Biochemist: Which surface of the target does the binder cover?

Structural biologist: A patch of a DUF3024 domain-containing protein, running from a cluster of proline, isoleucine and leucine side chains across a charged strand to a loop bearing tryptophan and arginine. All the structures and binding effects we discuss are computed, not measured.

Biochemist: The target sequence is: MAFNDLEFHAIKKEVEVFVESIRPPVHIRDGLDIVFTIDDQSIEIGEKRPVWRGEPGEFSVLASVKITYVRTGSEWKLYWMRASERWELYQTVDTLTEALEIVRADTHCCFFG

The starting minibinder, 63 residues long, is: DRRVFRMYRRLIDYYLENMPLSPEQREDLELLKELVDELERQGIEAKWARRILKGALREIVNR

What does the first round's substitution, A56V, do?

Structural biologist: Predicted affinity rises. Ala56, in the binder's third helix, rests against target Trp52, while valine reaches target Arg49 too, probably filling the space better. Binder Glu59 also gains a salt bridge to that arginine. This becomes the template, the design on which further substitutions are made.

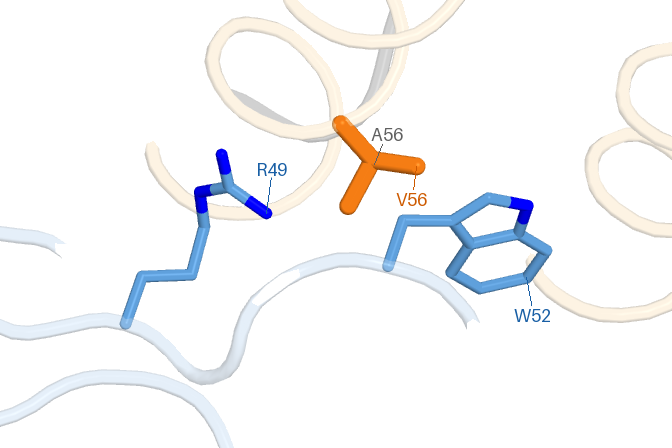
A56V, with the old side chain gray, the new one orange, and target Arg49 and Trp52 blue. Each close-up shows one of several predicted models, with close polar atoms joined by dashes; the text counts only contacts that most of the models share.

Biochemist: What about I60K?

Structural biologist: It is a far poorer predicted binder. Ile60, a turn further along, lies against target Trp52, and with lysine no reliable complex emerges. A charge presumably suits this nonpolar contact badly.

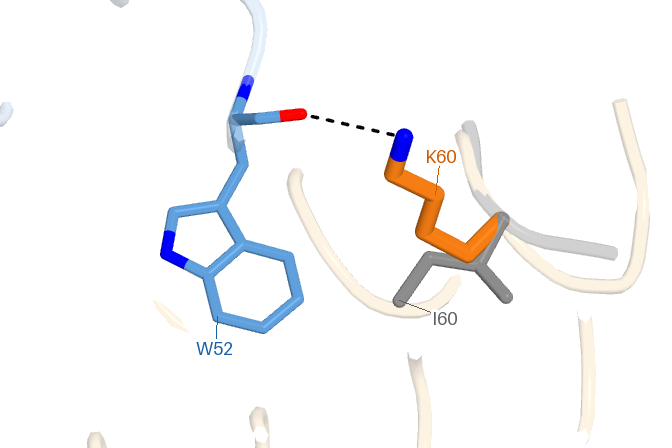
I60K beside target Trp52.

Biochemist: And G55Y?

Structural biologist: Predicted affinity falls steeply. Gly55, in the third helix, makes a backbone hydrogen bond to target Arg49. The tyrosine variant cannot be placed with confidence, which suggests that this close approach leaves no room for a ring.

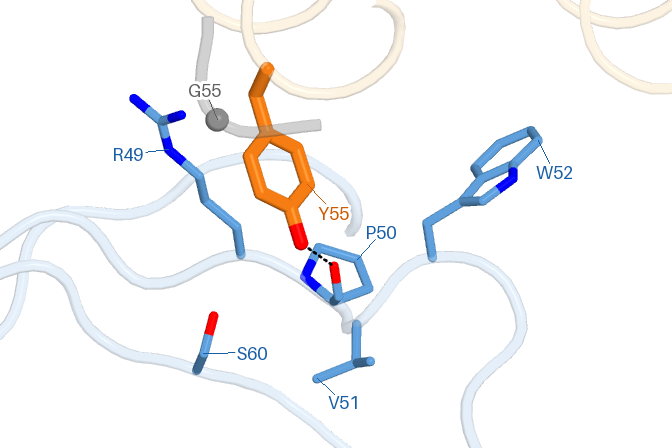
G55Y with target Arg49, Pro50, Val51 and Trp52.

Biochemist: How does R51N fare?

Structural biologist: It underperforms in silico. Arg51, in the third helix, pairs with target Glu47 and leans on target Leu32 and Phe112. Short, neutral asparagine keeps only the leucine contact, so both reach and charge may matter.

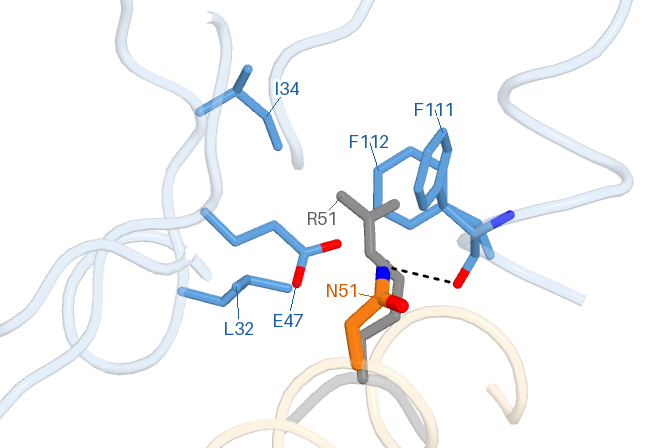
R51N among target Leu32, Glu47 and Phe112.

Biochemist: What happens with V56S?

Structural biologist: Predicted affinity falls sharply. Valine's contacts with target Arg49 and Trp52 give way to an uncertain binding mode. Serine is probably too small and polar for this site.

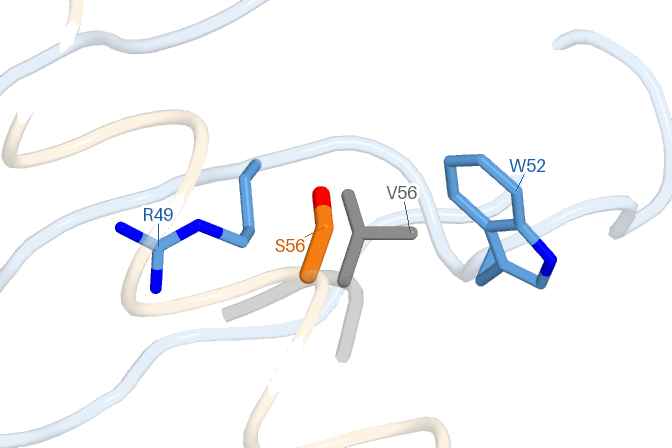
V56S near target Arg49 and Trp52.

Biochemist: And L32E, in the binder's second helix?

Structural biologist: That is a poorer predicted binder. Leucine and glutamate both merely graze target Trp52, but binder Gly55 and Glu59 lose their bonds to target Arg49. A carboxylate may be unwelcome beside the ring.

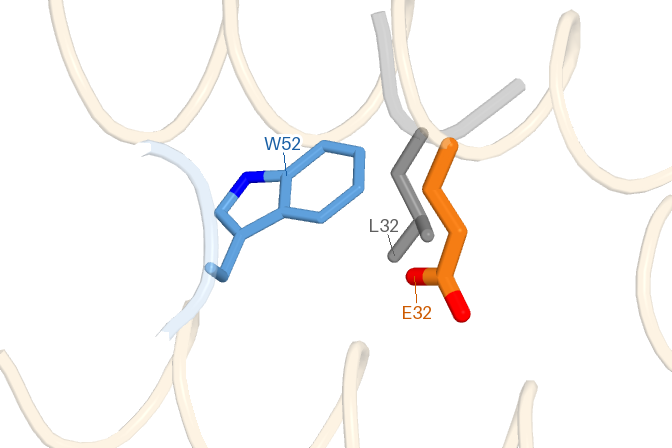
L32E beside target Trp52.

Biochemist: What does L32V give?

Structural biologist: Predicted affinity is about level, so the template keeps leucine. Valine makes firmer contact with target Trp52, but contact alone does not appear to be enough.

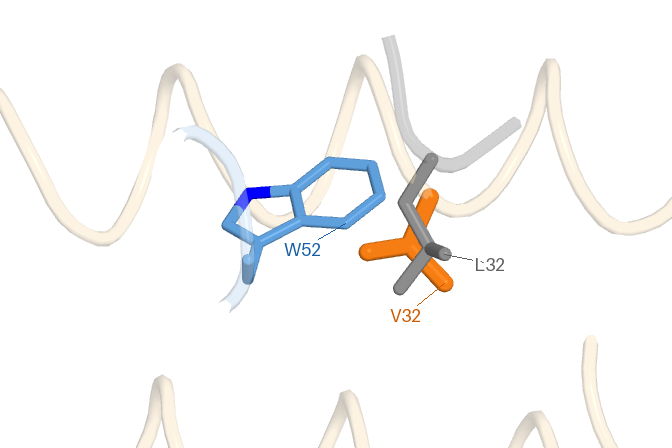
L32V next to target Trp52.

Biochemist: And L32F?

Structural biologist: It outperforms the template in silico. Phenylalanine settles against target Trp52, which leucine only brushes. Since valine also makes contact without benefit, the broad aromatic surface is the likely advantage. Phe32 joins Val56 in the template.

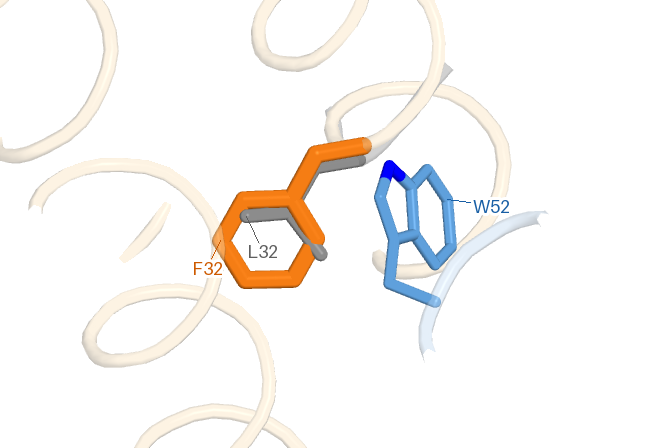
L32F with target Trp52.

Biochemist: How does the D28Y round go?

Structural biologist: Predicted affinity falls a long way. Asp28, in the second helix, touches and hydrogen-bonds to target Trp52 and forms a salt bridge with target Arg53. Tyrosine yields no trustworthy arrangement, plausibly because it removes the charge and adds bulk.

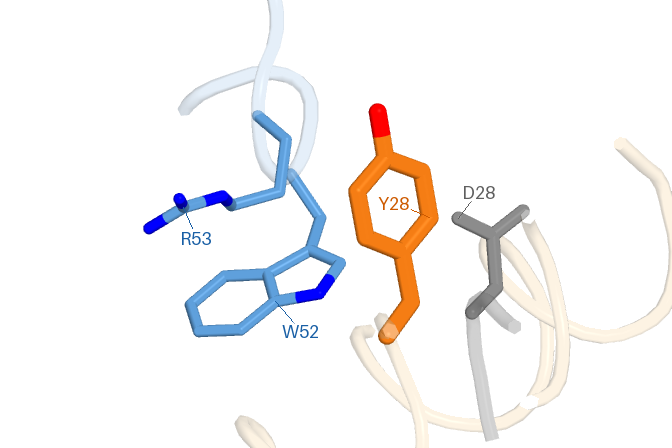
D28Y near target Trp52 and Arg53.

Biochemist: What about L35F?

Structural biologist: It is a better predicted binder, and the template takes it on. Both side chains meet target Trp52 from the second helix, while binder Leu31 loses its contact with that ring. Phenylalanine may fit the indole better, though the contacts alone don't explain the gain.

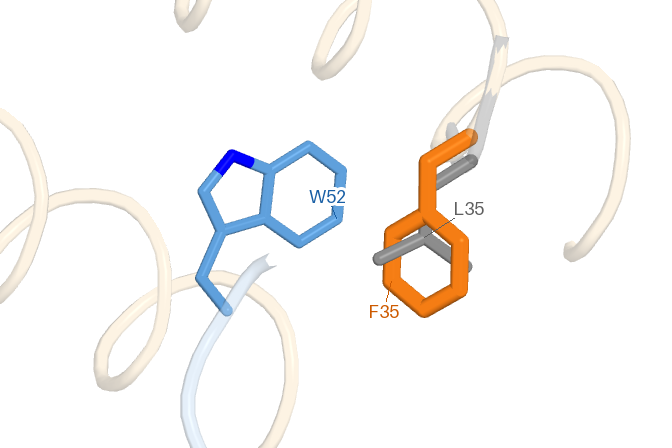
L35F beside target Trp52.

Biochemist: And R58P?

Structural biologist: Predicted affinity falls. Arg58 lies against target Leu62, whereas proline finds no lasting partner, and binder Asp28 loses its hydrogen bond to target Trp52. Lacking an amide hydrogen, proline may also distort the third helix.

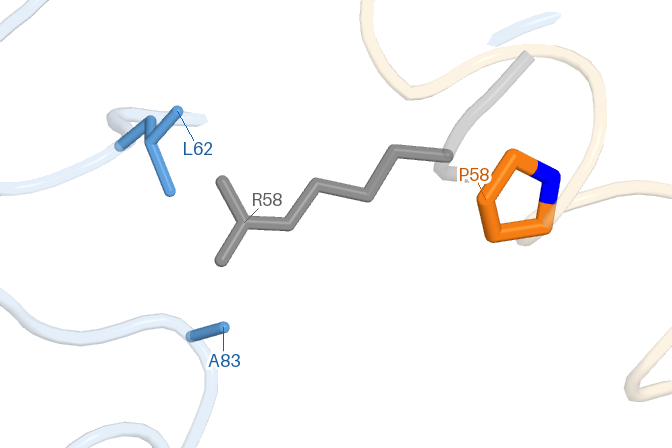
R58P with target Leu62 and Ala83.

Biochemist: What comes of I52T?

Structural biologist: It underperforms badly in silico. Ile52, in the third helix, covers target Gly31 and Leu32. Threonine keeps the leucine, meets target Arg49 and hydrogen-bonds to target Glu47, but the binder shifts. Target Trp52 loses its hydrogen bond with binder Asp28 and its contact with binder Phe35, and the new bonds apparently cannot compensate.

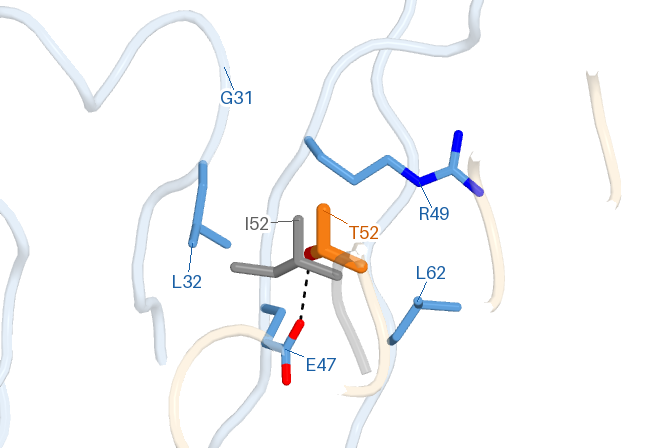
I52T, with the old binder laid onto the new pose, near target Gly31, Leu32, Glu47 and Arg49.

Biochemist: And Y15I, in the first helix?

Structural biologist: Predicted affinity is essentially unchanged. Neither residue touches the target consistently, which probably explains why. The template retains Tyr15.

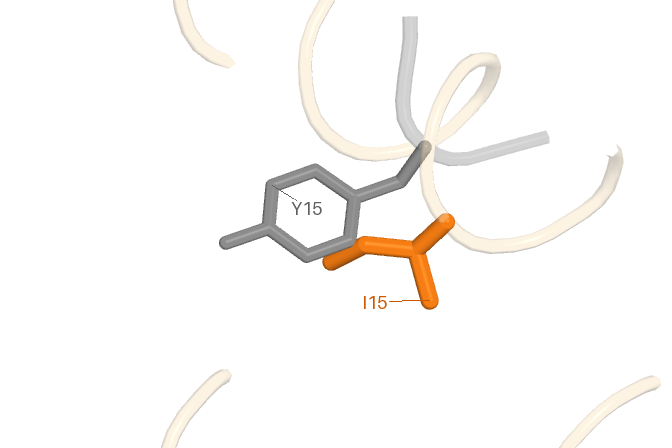
Y15I, with no target residue close enough to draw.

Biochemist: How does V56E compare?

Structural biologist: It is a much poorer predicted binder. In the current template valine sits on target Trp52. Glutamate lies against target Arg49 instead, and binder Arg58 loses target Leu62. Even with an arginine nearby, this position seems to need a nonpolar group.

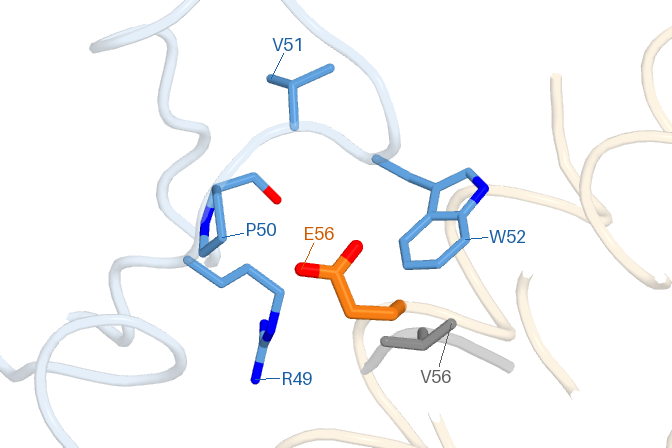
V56E among target Arg49, Pro50, Val51 and Trp52.

Biochemist: And V56A, restoring the starting residue?

Structural biologist: Predicted affinity falls, though less than with glutamate. Alanine only skims target Arg49 and Trp52, and binder Arg58 again loses target Leu62. This supports the idea that valine's extra methyl groups fill useful space.

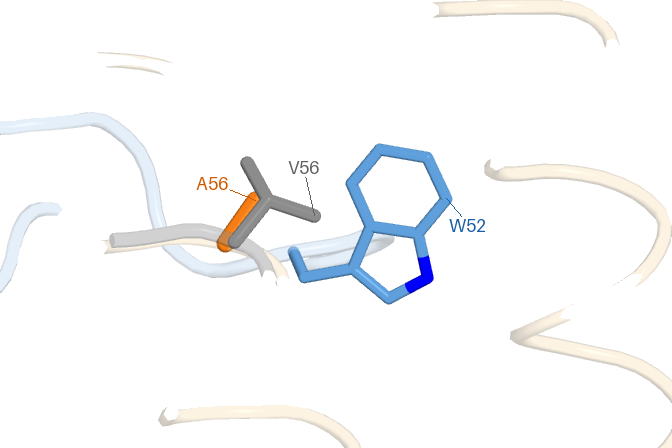
V56A next to target Trp52.

Biochemist: What does I60F do?

Structural biologist: It underperforms by a wide margin in silico. Phenylalanine touches target Trp52 as isoleucine does, but binder Asp28 no longer nestles against that ring. Crowding is one possible reason. Taken with the lysine result, this suggests that shape matters here as well as hydrophobicity.

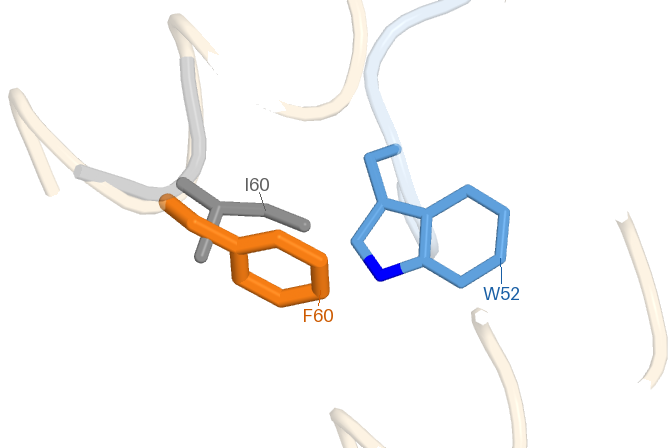
I60F beside target Trp52.

Biochemist: And R63F, at the binder's C-terminus?

Structural biologist: The result is a poorer predicted binder. Arg63 hydrogen-bonds to the backbone of target Trp52. Phenylalanine's side chain cannot do that and makes no stable contact in exchange, which likely accounts for the drop.

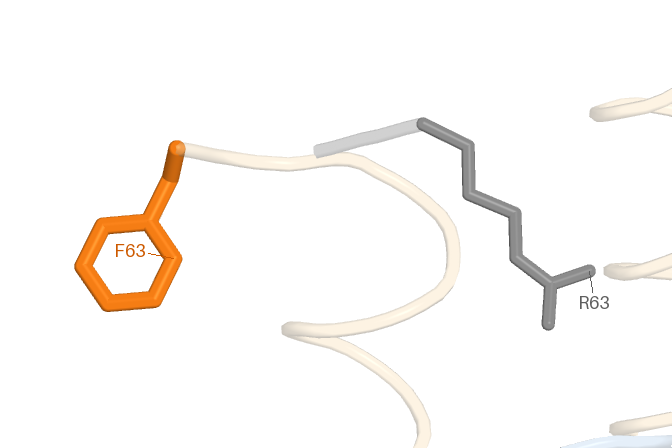
R63F, with the old binder laid onto the new pose and no target residue close enough to draw.

Biochemist: What about W48V?

Structural biologist: Predicted affinity falls heavily. Trp48, in the third helix, spans target Pro24, Pro25 and Ile28, while valine scarcely reaches target Ile28 and Leu32. Binder Ile44 and Ile52 also lose target Ile28 and Gly31, respectively, so the large ring seems to anchor this end of the interface.

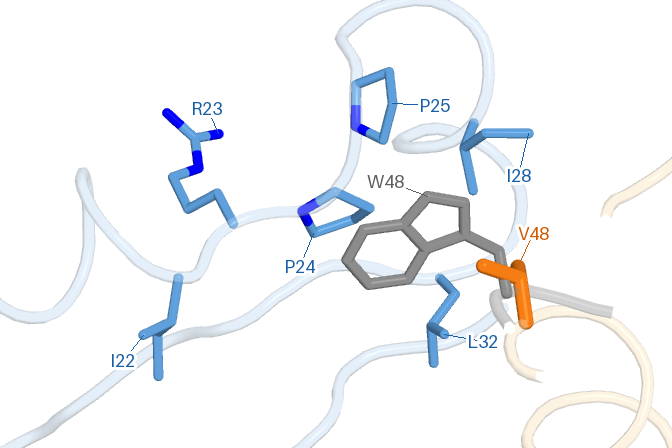
W48V with target Pro24, Pro25, Ile28 and Leu32.

Biochemist: Which design comes out best overall?

Structural biologist: The template carrying A56V, L32F and L35F. It is a far better predicted binder than the start, and its interface is modelled with confidence. Its sequence is: DRRVFRMYRRLIDYYLENMPLSPEQREDLELFKEFVDELERQGIEAKWARRILKGVLREIVNR

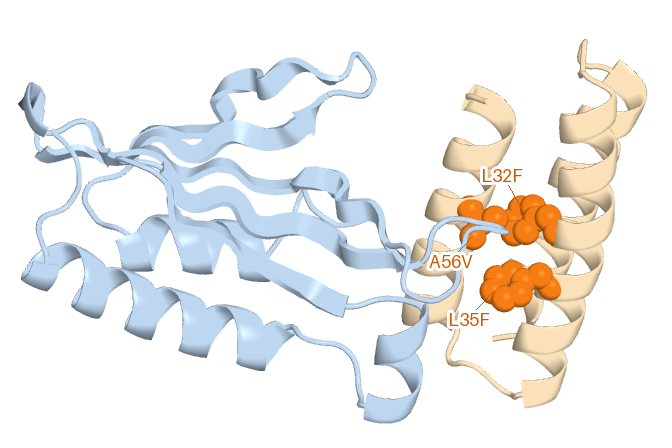
The whole final complex, with the target pale blue, the binder pale orange and the side chains that differ from the start as orange spheres.

Biochemist: So what does this target want from a binder?

Structural biologist: The predictions favor a fitted, nonpolar pocket around target Trp52, built from phenylalanines at binder positions 32 and 35, valine at 56 and isoleucine at 60. At its rim they favor polar partners: binder Asp28 for target Trp52 and Arg53, and binder Arg63 for the tryptophan's backbone.

Along the binder's third helix, they favor a large aromatic at 48 over the target's prolines, arginine at 51 for target Glu47, a hydrophobic residue at 52 against target Leu32, and glycine at 55 where the backbone approaches target Arg49.

They disfavor glutamate at binder positions 32 and 56, alanine or serine at 56, lysine at 60, proline at 58, and bulky rings at 28, 55 or 60. Added size appears to help only where there is room for it.